The surface covered by the binder combined a pair of glutamates on one helix, a greasy patch of leucines and aromatic rings on another, and a loop bearing a histidine. It belongs to our target, a hydrogenase maturation protease from Cylindrospermopsis.

Here is the target: MGTAIVIGYGNELFGDDGIGPLIAKVIQRWRLPCVQSLAVHQLTPELAEPIANSRLAIFVDTCINSLYNQVQVQSLLPSPLNSTHTHSSDPQSLLTLSQFLYGNCPSAWLVIVPGEKFQLGDPISPLGKKAIGIALNKITQKLDKLVH

And here is the starting design, a helical minibinder of 68 residues: SERRRRAERVLRVIRRTIELLKAQPPGEGEKIAFLRDLIETSMARVRREWGGDPDVMAVLAELQRAYN

The predicted pose of the binder on its target:
């Protein structure tokens, strides 16, 4: 039995930028065994510990001006350590930090949700709302493969 | 509480990073700089976000002594 972590990140005050956290909160409410789901404003270095302790990490982000207007799922590998001191600004940097601090890096995926409305006070767009359901289905498929 | 759990995670990262810093062999200047920056920015964040929590700040003081 493996453990999984879902991290939805973005700013809920800015329309579609809140889709990542929203998805994470939906998954929290499912109370799935062996699944931790975190809604955060931004990626931070202390996430490296729970990531390193998981077998599967799924990051959920929104992309403005997506070329395909589709939910995309990409595998991630840790990036090489670089001299810019960017500890946790993106999922690959955070995977690198997990490996560097704790000696372990899970299988990892980035789920990119299309969005179009990103201004303060914007609601989630119709495009974003449709994409949430698709993203949840894709995330569930990854989680089911680990648990079952 | 969730706020307290976040503080505890940050404090654990600081502790782990100090441990790793002390284990670095000589000549690892880039790794040492990376680890020091992570420690110092994380400690500053704890002071900003949890400066009013005496239990959190007591742990941070212990970590500051270990870092010094």
């Amino acid at each position: 039995m493996g453990t999984a972590i879902v991290i939805g990140y973005g700013n809920e005050l800015f329309g579609d930028d809140g889709i990542g956290p929203l998805i994470a909160k939906v998954i929290q409410r499912w109370r799935l065994p062996c699944v931790q789901s975190l809604a955060v404003h931004q990626l931070t270095p202390e996430l490296a510990e729970p990531i390193a302790n998981s077998r599967l990490a799924i990051f959920v982000d929104t992309c403005i001006n997506s070329l395909y207007n589709q939910v995309q799922v990409q595998s991630l590998l840790p990036s090489p350590l670089n001299s810019t001191h960017t500890h946790s600004s993106d999922p690959q940097s955070l995977l690198t930090l997990s490996q560097f601090l704790y000696g372990n890096c899970p299988s990892a995926w980035l789920v990119i949700v299309p969005g179009e409305k990103f201004q303060l006070g914007d609601p989630i767009s119709p495009l974003g709302k449709k994409a949430i359901g698709i993203a949840l289905n894709k995330i569930t498929q990854k989680l089911d493969k680990l648990v079952h | 509480s969730e706020r307290r759990r976040r503080a505890e995670r940050v404090l654990r990262v600081i502790r782990r990073t100090i441990e790793l810093l002390k284990a670095q062999p000589p000549g690892e200047g880039e790794k040492i700089a990376f680890l020091r920056d992570l420690i110092e920015t994380s400690m500053a964040r704890v002071r900003r976000e949890w400066g009013g929590d005496p239990d959190v700040m007591a742990v941070l003081a212990e970590l500051q002594r270990a870092y010094n």

All structures and binding outcomes that follow were estimated by computation, and none was measured. Each variant was compared with the template, meaning the best design up to that point.

## Variant 1: R6T

In our computational screen, R6T was predicted to strengthen binding. Arg6, on the binder's first helix, had no stable partner on the target, while threonine just grazed the target's Glu46. So light a contact hardly explains the gain. The mutation was carried forward in the template.

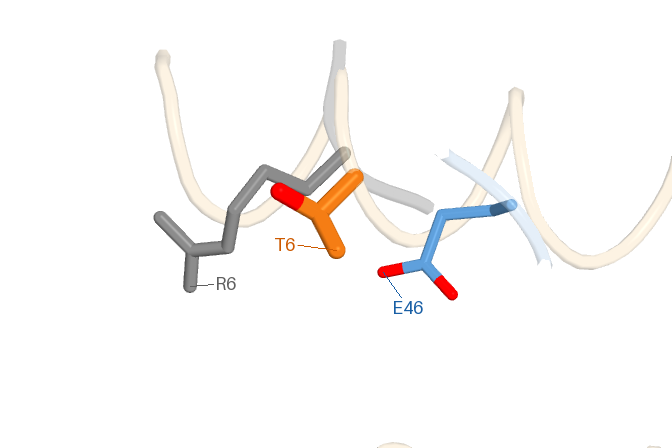
R6T beside the target's Glu46, with the old side chain in gray, the new one in orange and the target in blue. Here and below, any dashes link polar atoms that lie close in one sampled model; the text goes by what most predictions agree on, which may be fewer bonds.

## Variant 2: R12W

For R12W, predicted binding went sharply downward. Arg12, on the first helix, had rested against the target's Glu49 and formed a salt bridge with it. With tryptophan, the binder could not be placed reliably, perhaps because a neutral ring cannot replace that charge pair. Arg12 stayed.

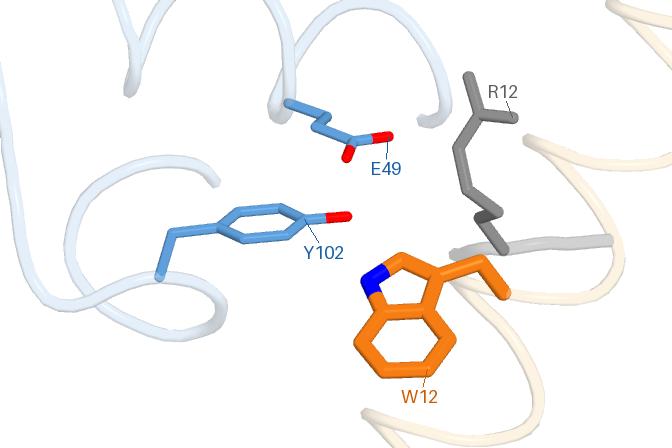
R12W with the target's Glu49 and Tyr102.

## Variant 3: V10L

The next mutation modeled was V10L, and it appeared to leave binding about the same. The binder's Val10 had leaned on the target's Glu46. Leucine only brushed that residue, and the binder's Val13 lost contact with it too. The template kept valine.

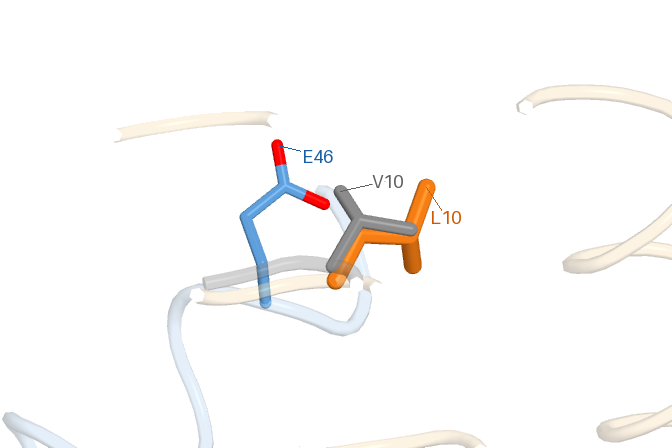
V10L next to the target's Glu46.

## Variant 4: D37S

D37S was predicted to be binding-neutral. Asp37, on the binder's second helix, had lain against the target's His87 and hydrogen-bonded to it. The shorter serine scarcely reached the ring, suggesting that the bond contributed little. Serine was not kept.

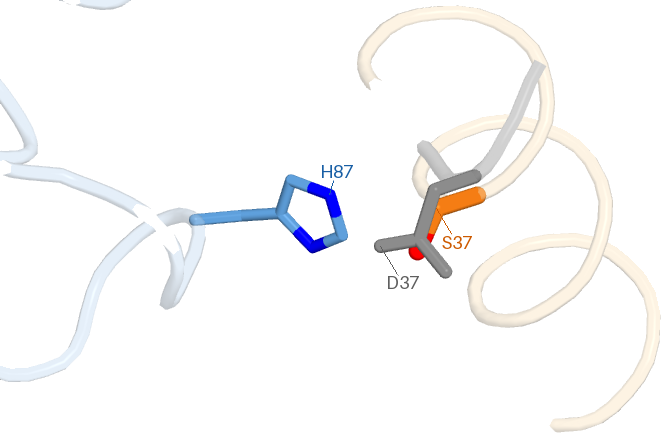
D37S and the target's His87.

## Variant 5: K31L

Our screen predicted that K31L would weaken binding. Both lysine and leucine at this second-helix position met the target's Phe100, but that ring now lost the binder's Phe34 and picked up its Leu20. The rearranged packing may have outweighed any benefit from a greasier side chain. Lys31 remained.

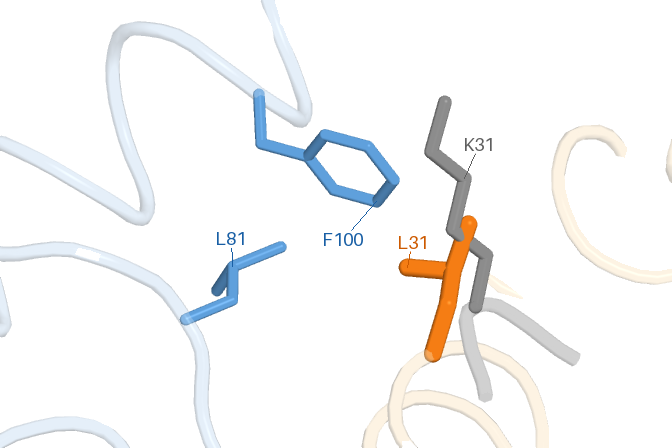
K31L with the target's Leu81 and Phe100.

## Variant 6: L38R

With L38R, the computed direction for binding was downward. Leu38, on the second helix, had nestled among the target's Pro45, His87 and Leu101, whereas arginine lay against its Leu97. New contacts formed elsewhere, but the binder's Arg12, Phe34 and Leu35 each lost some packing. A long, charged side chain probably suited this largely nonpolar site poorly, and leucine stayed.

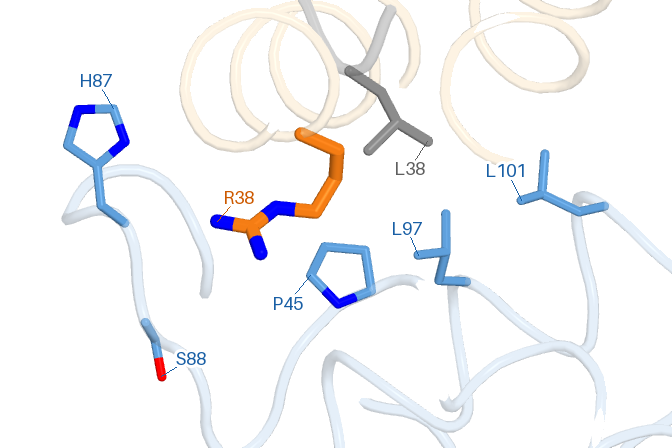
L38R among the target's Pro45, His87, Leu97 and Leu101.

## Variant 7: R9N

When R9N was modeled, binding appeared largely unaffected. Asparagine on the first helix sat against the target's Glu46 as arginine had, so a positive charge seemed unnecessary here. The template was unchanged.

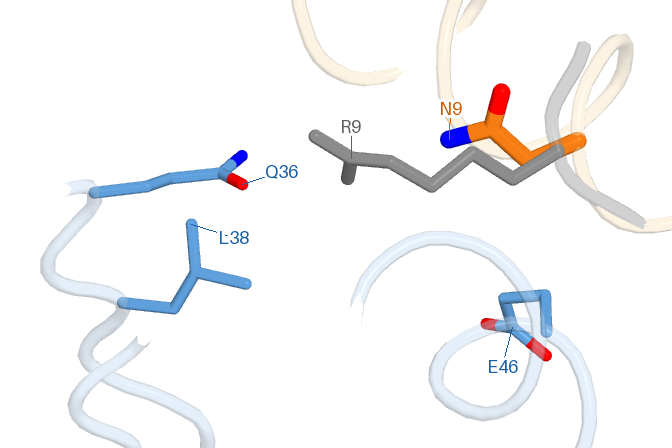
R9N with the target's Gln36, Leu38 and Glu46.

## Variant 8: A61E

A61E was neither a gain nor a loss for predicted binding. On the binder's third helix, both alanine and glutamate lacked any lasting contact with the target, which probably made the added charge irrelevant. Alanine was retained.

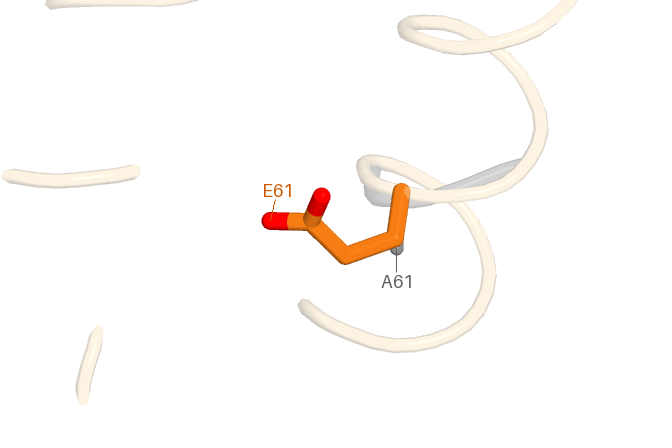
A61E, with no target residue near enough to draw.

## Variant 9: R16W

In the screen, R16W was predicted to weaken binding greatly. Arg16, on the first helix, had hydrogen-bonded to the backbone of the target's Leu101 while lying along that residue and Tyr102. Tryptophan gave no trustworthy bound arrangement. Its rigid ring presumably could not match arginine's reach and bonding geometry, and Arg16 stayed.

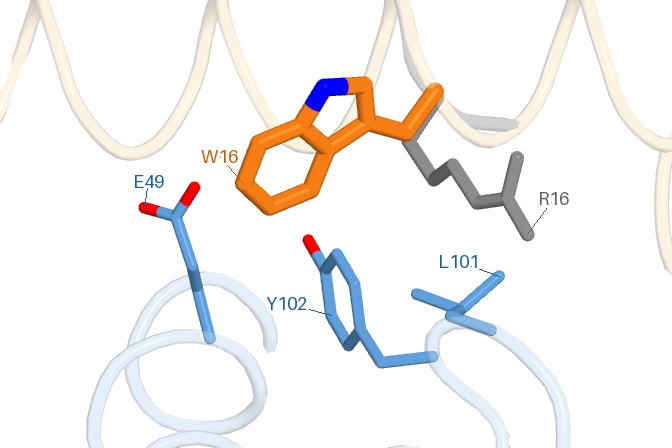
R16W laid onto the template's pose, with the target's Glu49, Leu101 and Tyr102.

## Variant 10: F34L

For F34L, predicted binding stayed about level. Phe34, on the second helix, had spanned the target's Leu81, His87, Leu97 and Phe100. Leucine instead met the target's loop at Leu81, Ser83 and Thr84, and the binder's Asp37 lost its packing against His87. The new contacts may have offset those lost. Phenylalanine remained.

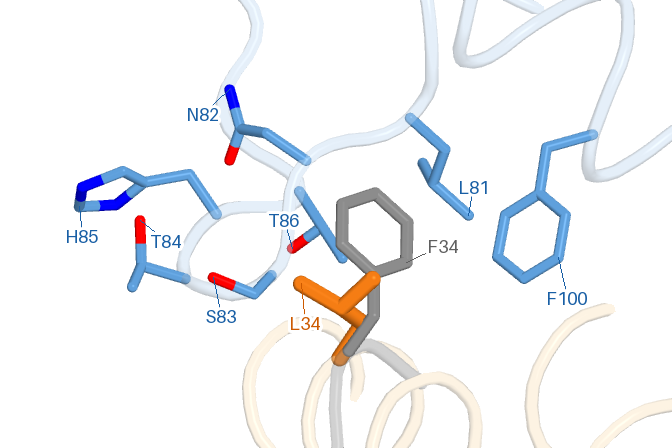
F34L with the target's Phe100 and its loop from Leu81 to Thr86.

## Variant 11: D37N

Here the modeled mutation was D37N, which appeared to make little difference to binding. Asparagine preserved both the hydrogen bond and the packing with the target's His87, so aspartate's charge looked dispensable. The template stood.

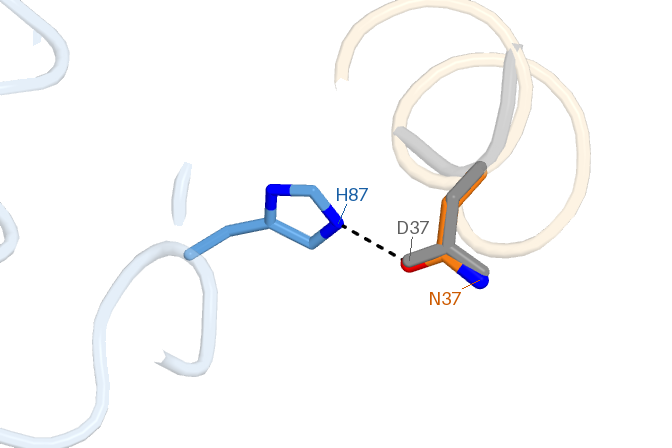
D37N beside the target's His87.

## Variant 12: D37H

D37H came out binding-neutral in the predictions. The new histidine rested against the target's His87 without the hydrogen bond, again suggesting a tolerant position. It was not carried forward.

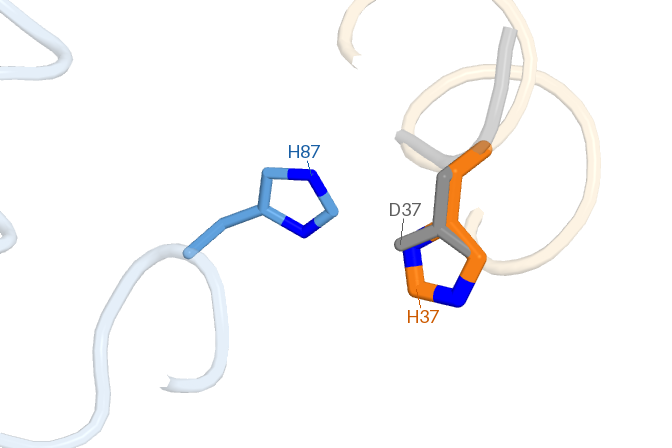
D37H next to the target's His87.

## Variant 13: L20V

The screen predicted stronger binding for L20V. Valine, on the first helix, kept leucine's contact with the target's Leu101, while the binder's Leu38 switched from that residue to the target's Leu97. The smaller side chain may have let the surfaces settle together more comfortably. L20V joined R6T in the template.

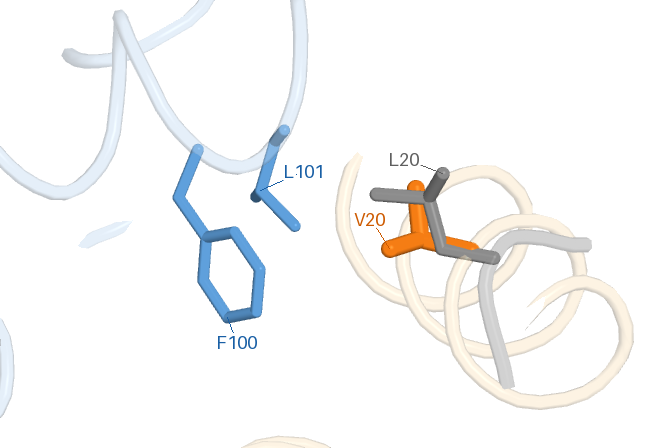
L20V with the target's Phe100 and Leu101.

## Variant 14: F34Y

With F34Y, computed binding showed no clear movement. Tyrosine kept phenylalanine's contacts with the target's His87, Leu97 and Phe100 and also reached its Leu81. There was apparently room for the hydroxyl but little reward, and the binder kept Phe34.

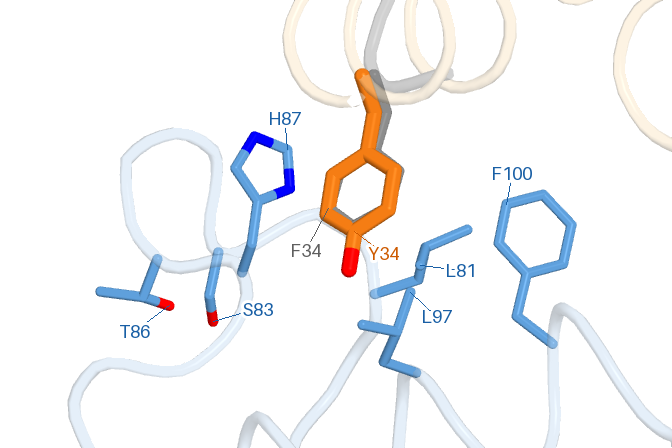
F34Y among the target's Leu81, His87, Leu97 and Phe100.

## Variant 15: V20I

As modeled, V20I appeared to impair binding. Isoleucine still touched the target's Leu101, and the binder's Phe34 gained the target's Asn82 and Ser83, but the binder's Leu38 lost the target's Leu97. Isoleucine and leucine are each one carbon larger than valine, which points to size as the likely problem. Val20 stayed.

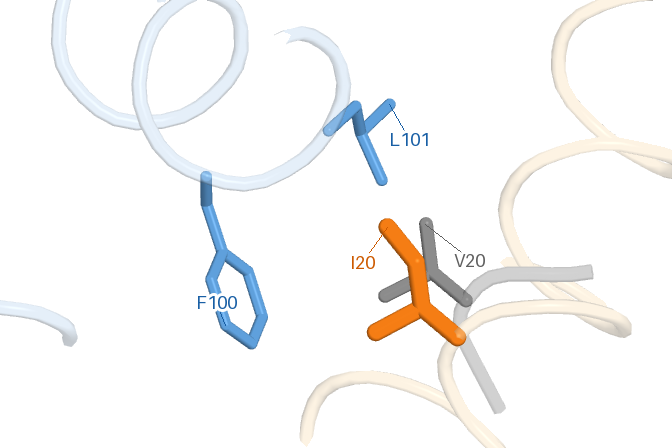
V20I with the target's Phe100 and Leu101.

## Variant 16: L38H

L38H was a large loss for predicted binding. Histidine retained leucine's contacts with the target's His87 and Leu97 but gave up Pro45, and the binder's Arg12 no longer packed against the target's Glu49. As with arginine, a polar replacement here seemed to disturb the interface beyond its own site. Leu38 remained.

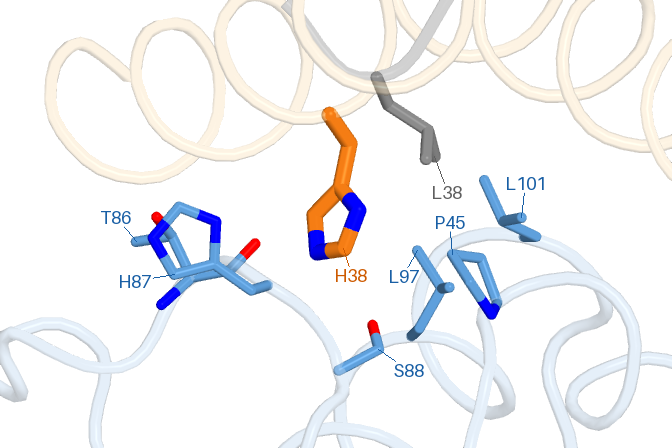
L38H among the target's Pro45, His87, Leu97 and Leu101.

## Variant 17: R12L

In our screen, R12L was predicted to weaken binding severely. Leucine lost the salt bridge and only skimmed the target's Glu49, and a new contact between the binder's Val13 and the target's Pro45 did not compensate. Together with the tryptophan result, this suggested that the charge pair mattered. Arg12 was kept.

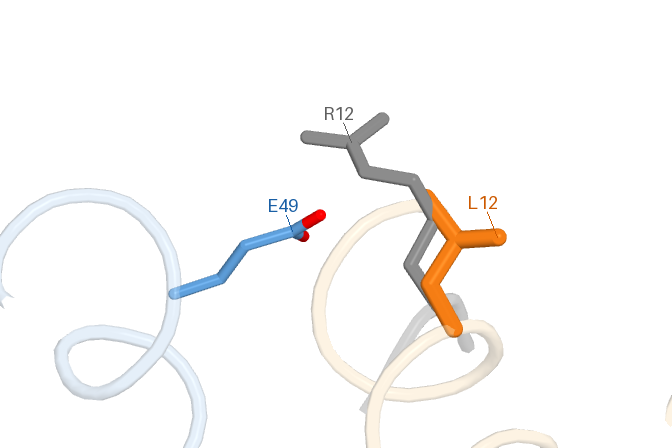
R12L beside the target's Glu49.

## What the target wants

The best design overall was R6T/L20V, predicted to bind far better than the start, with a confidently modeled interface.

Here is its sequence: SERRRTAERVLRVIRRTIEVLKAQPPGEGEKIAFLRDLIETSMARVRREWGGDPDVMAVLAELQRAYN

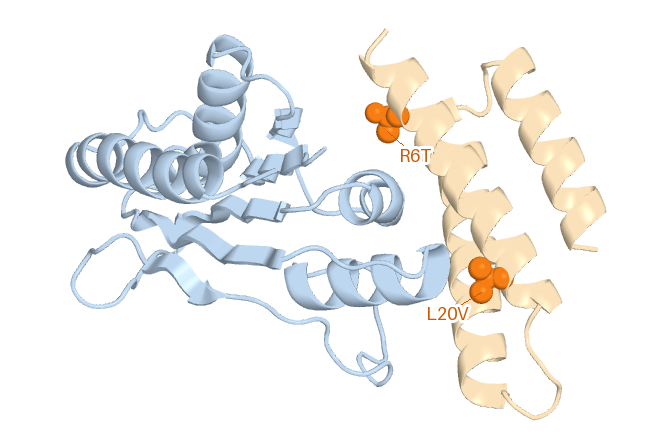
The whole final complex, with the target in pale blue, the binder in pale orange and the side chains changed by R6T/L20V as orange spheres.

On the binder's first helix, the predictions favored two arginines: Arg12 to pair with the target's Glu49, and Arg16 to reach the backbone of its Leu101. They preferred a compact valine at position 20, against that same leucine, and threonine over arginine at position 6, for reasons that remained unclear.

On the second helix, they favored the nonpolar Leu38, seated among the target's Pro45, His87 and Leu97, and lysine over leucine at position 31, beside the target's Phe100. The binder's Val13, Thr17, Leu35 and Arg45 also made contacts but were never varied. Its positions 9, 10, 34 and 37 touched the target yet tolerated the mutations tried.

For a new binder to this surface, the predictions argue against hydrophobic replacements for Arg12 or Arg16, polar or charged side chains at position 38, and extra bulk at position 20.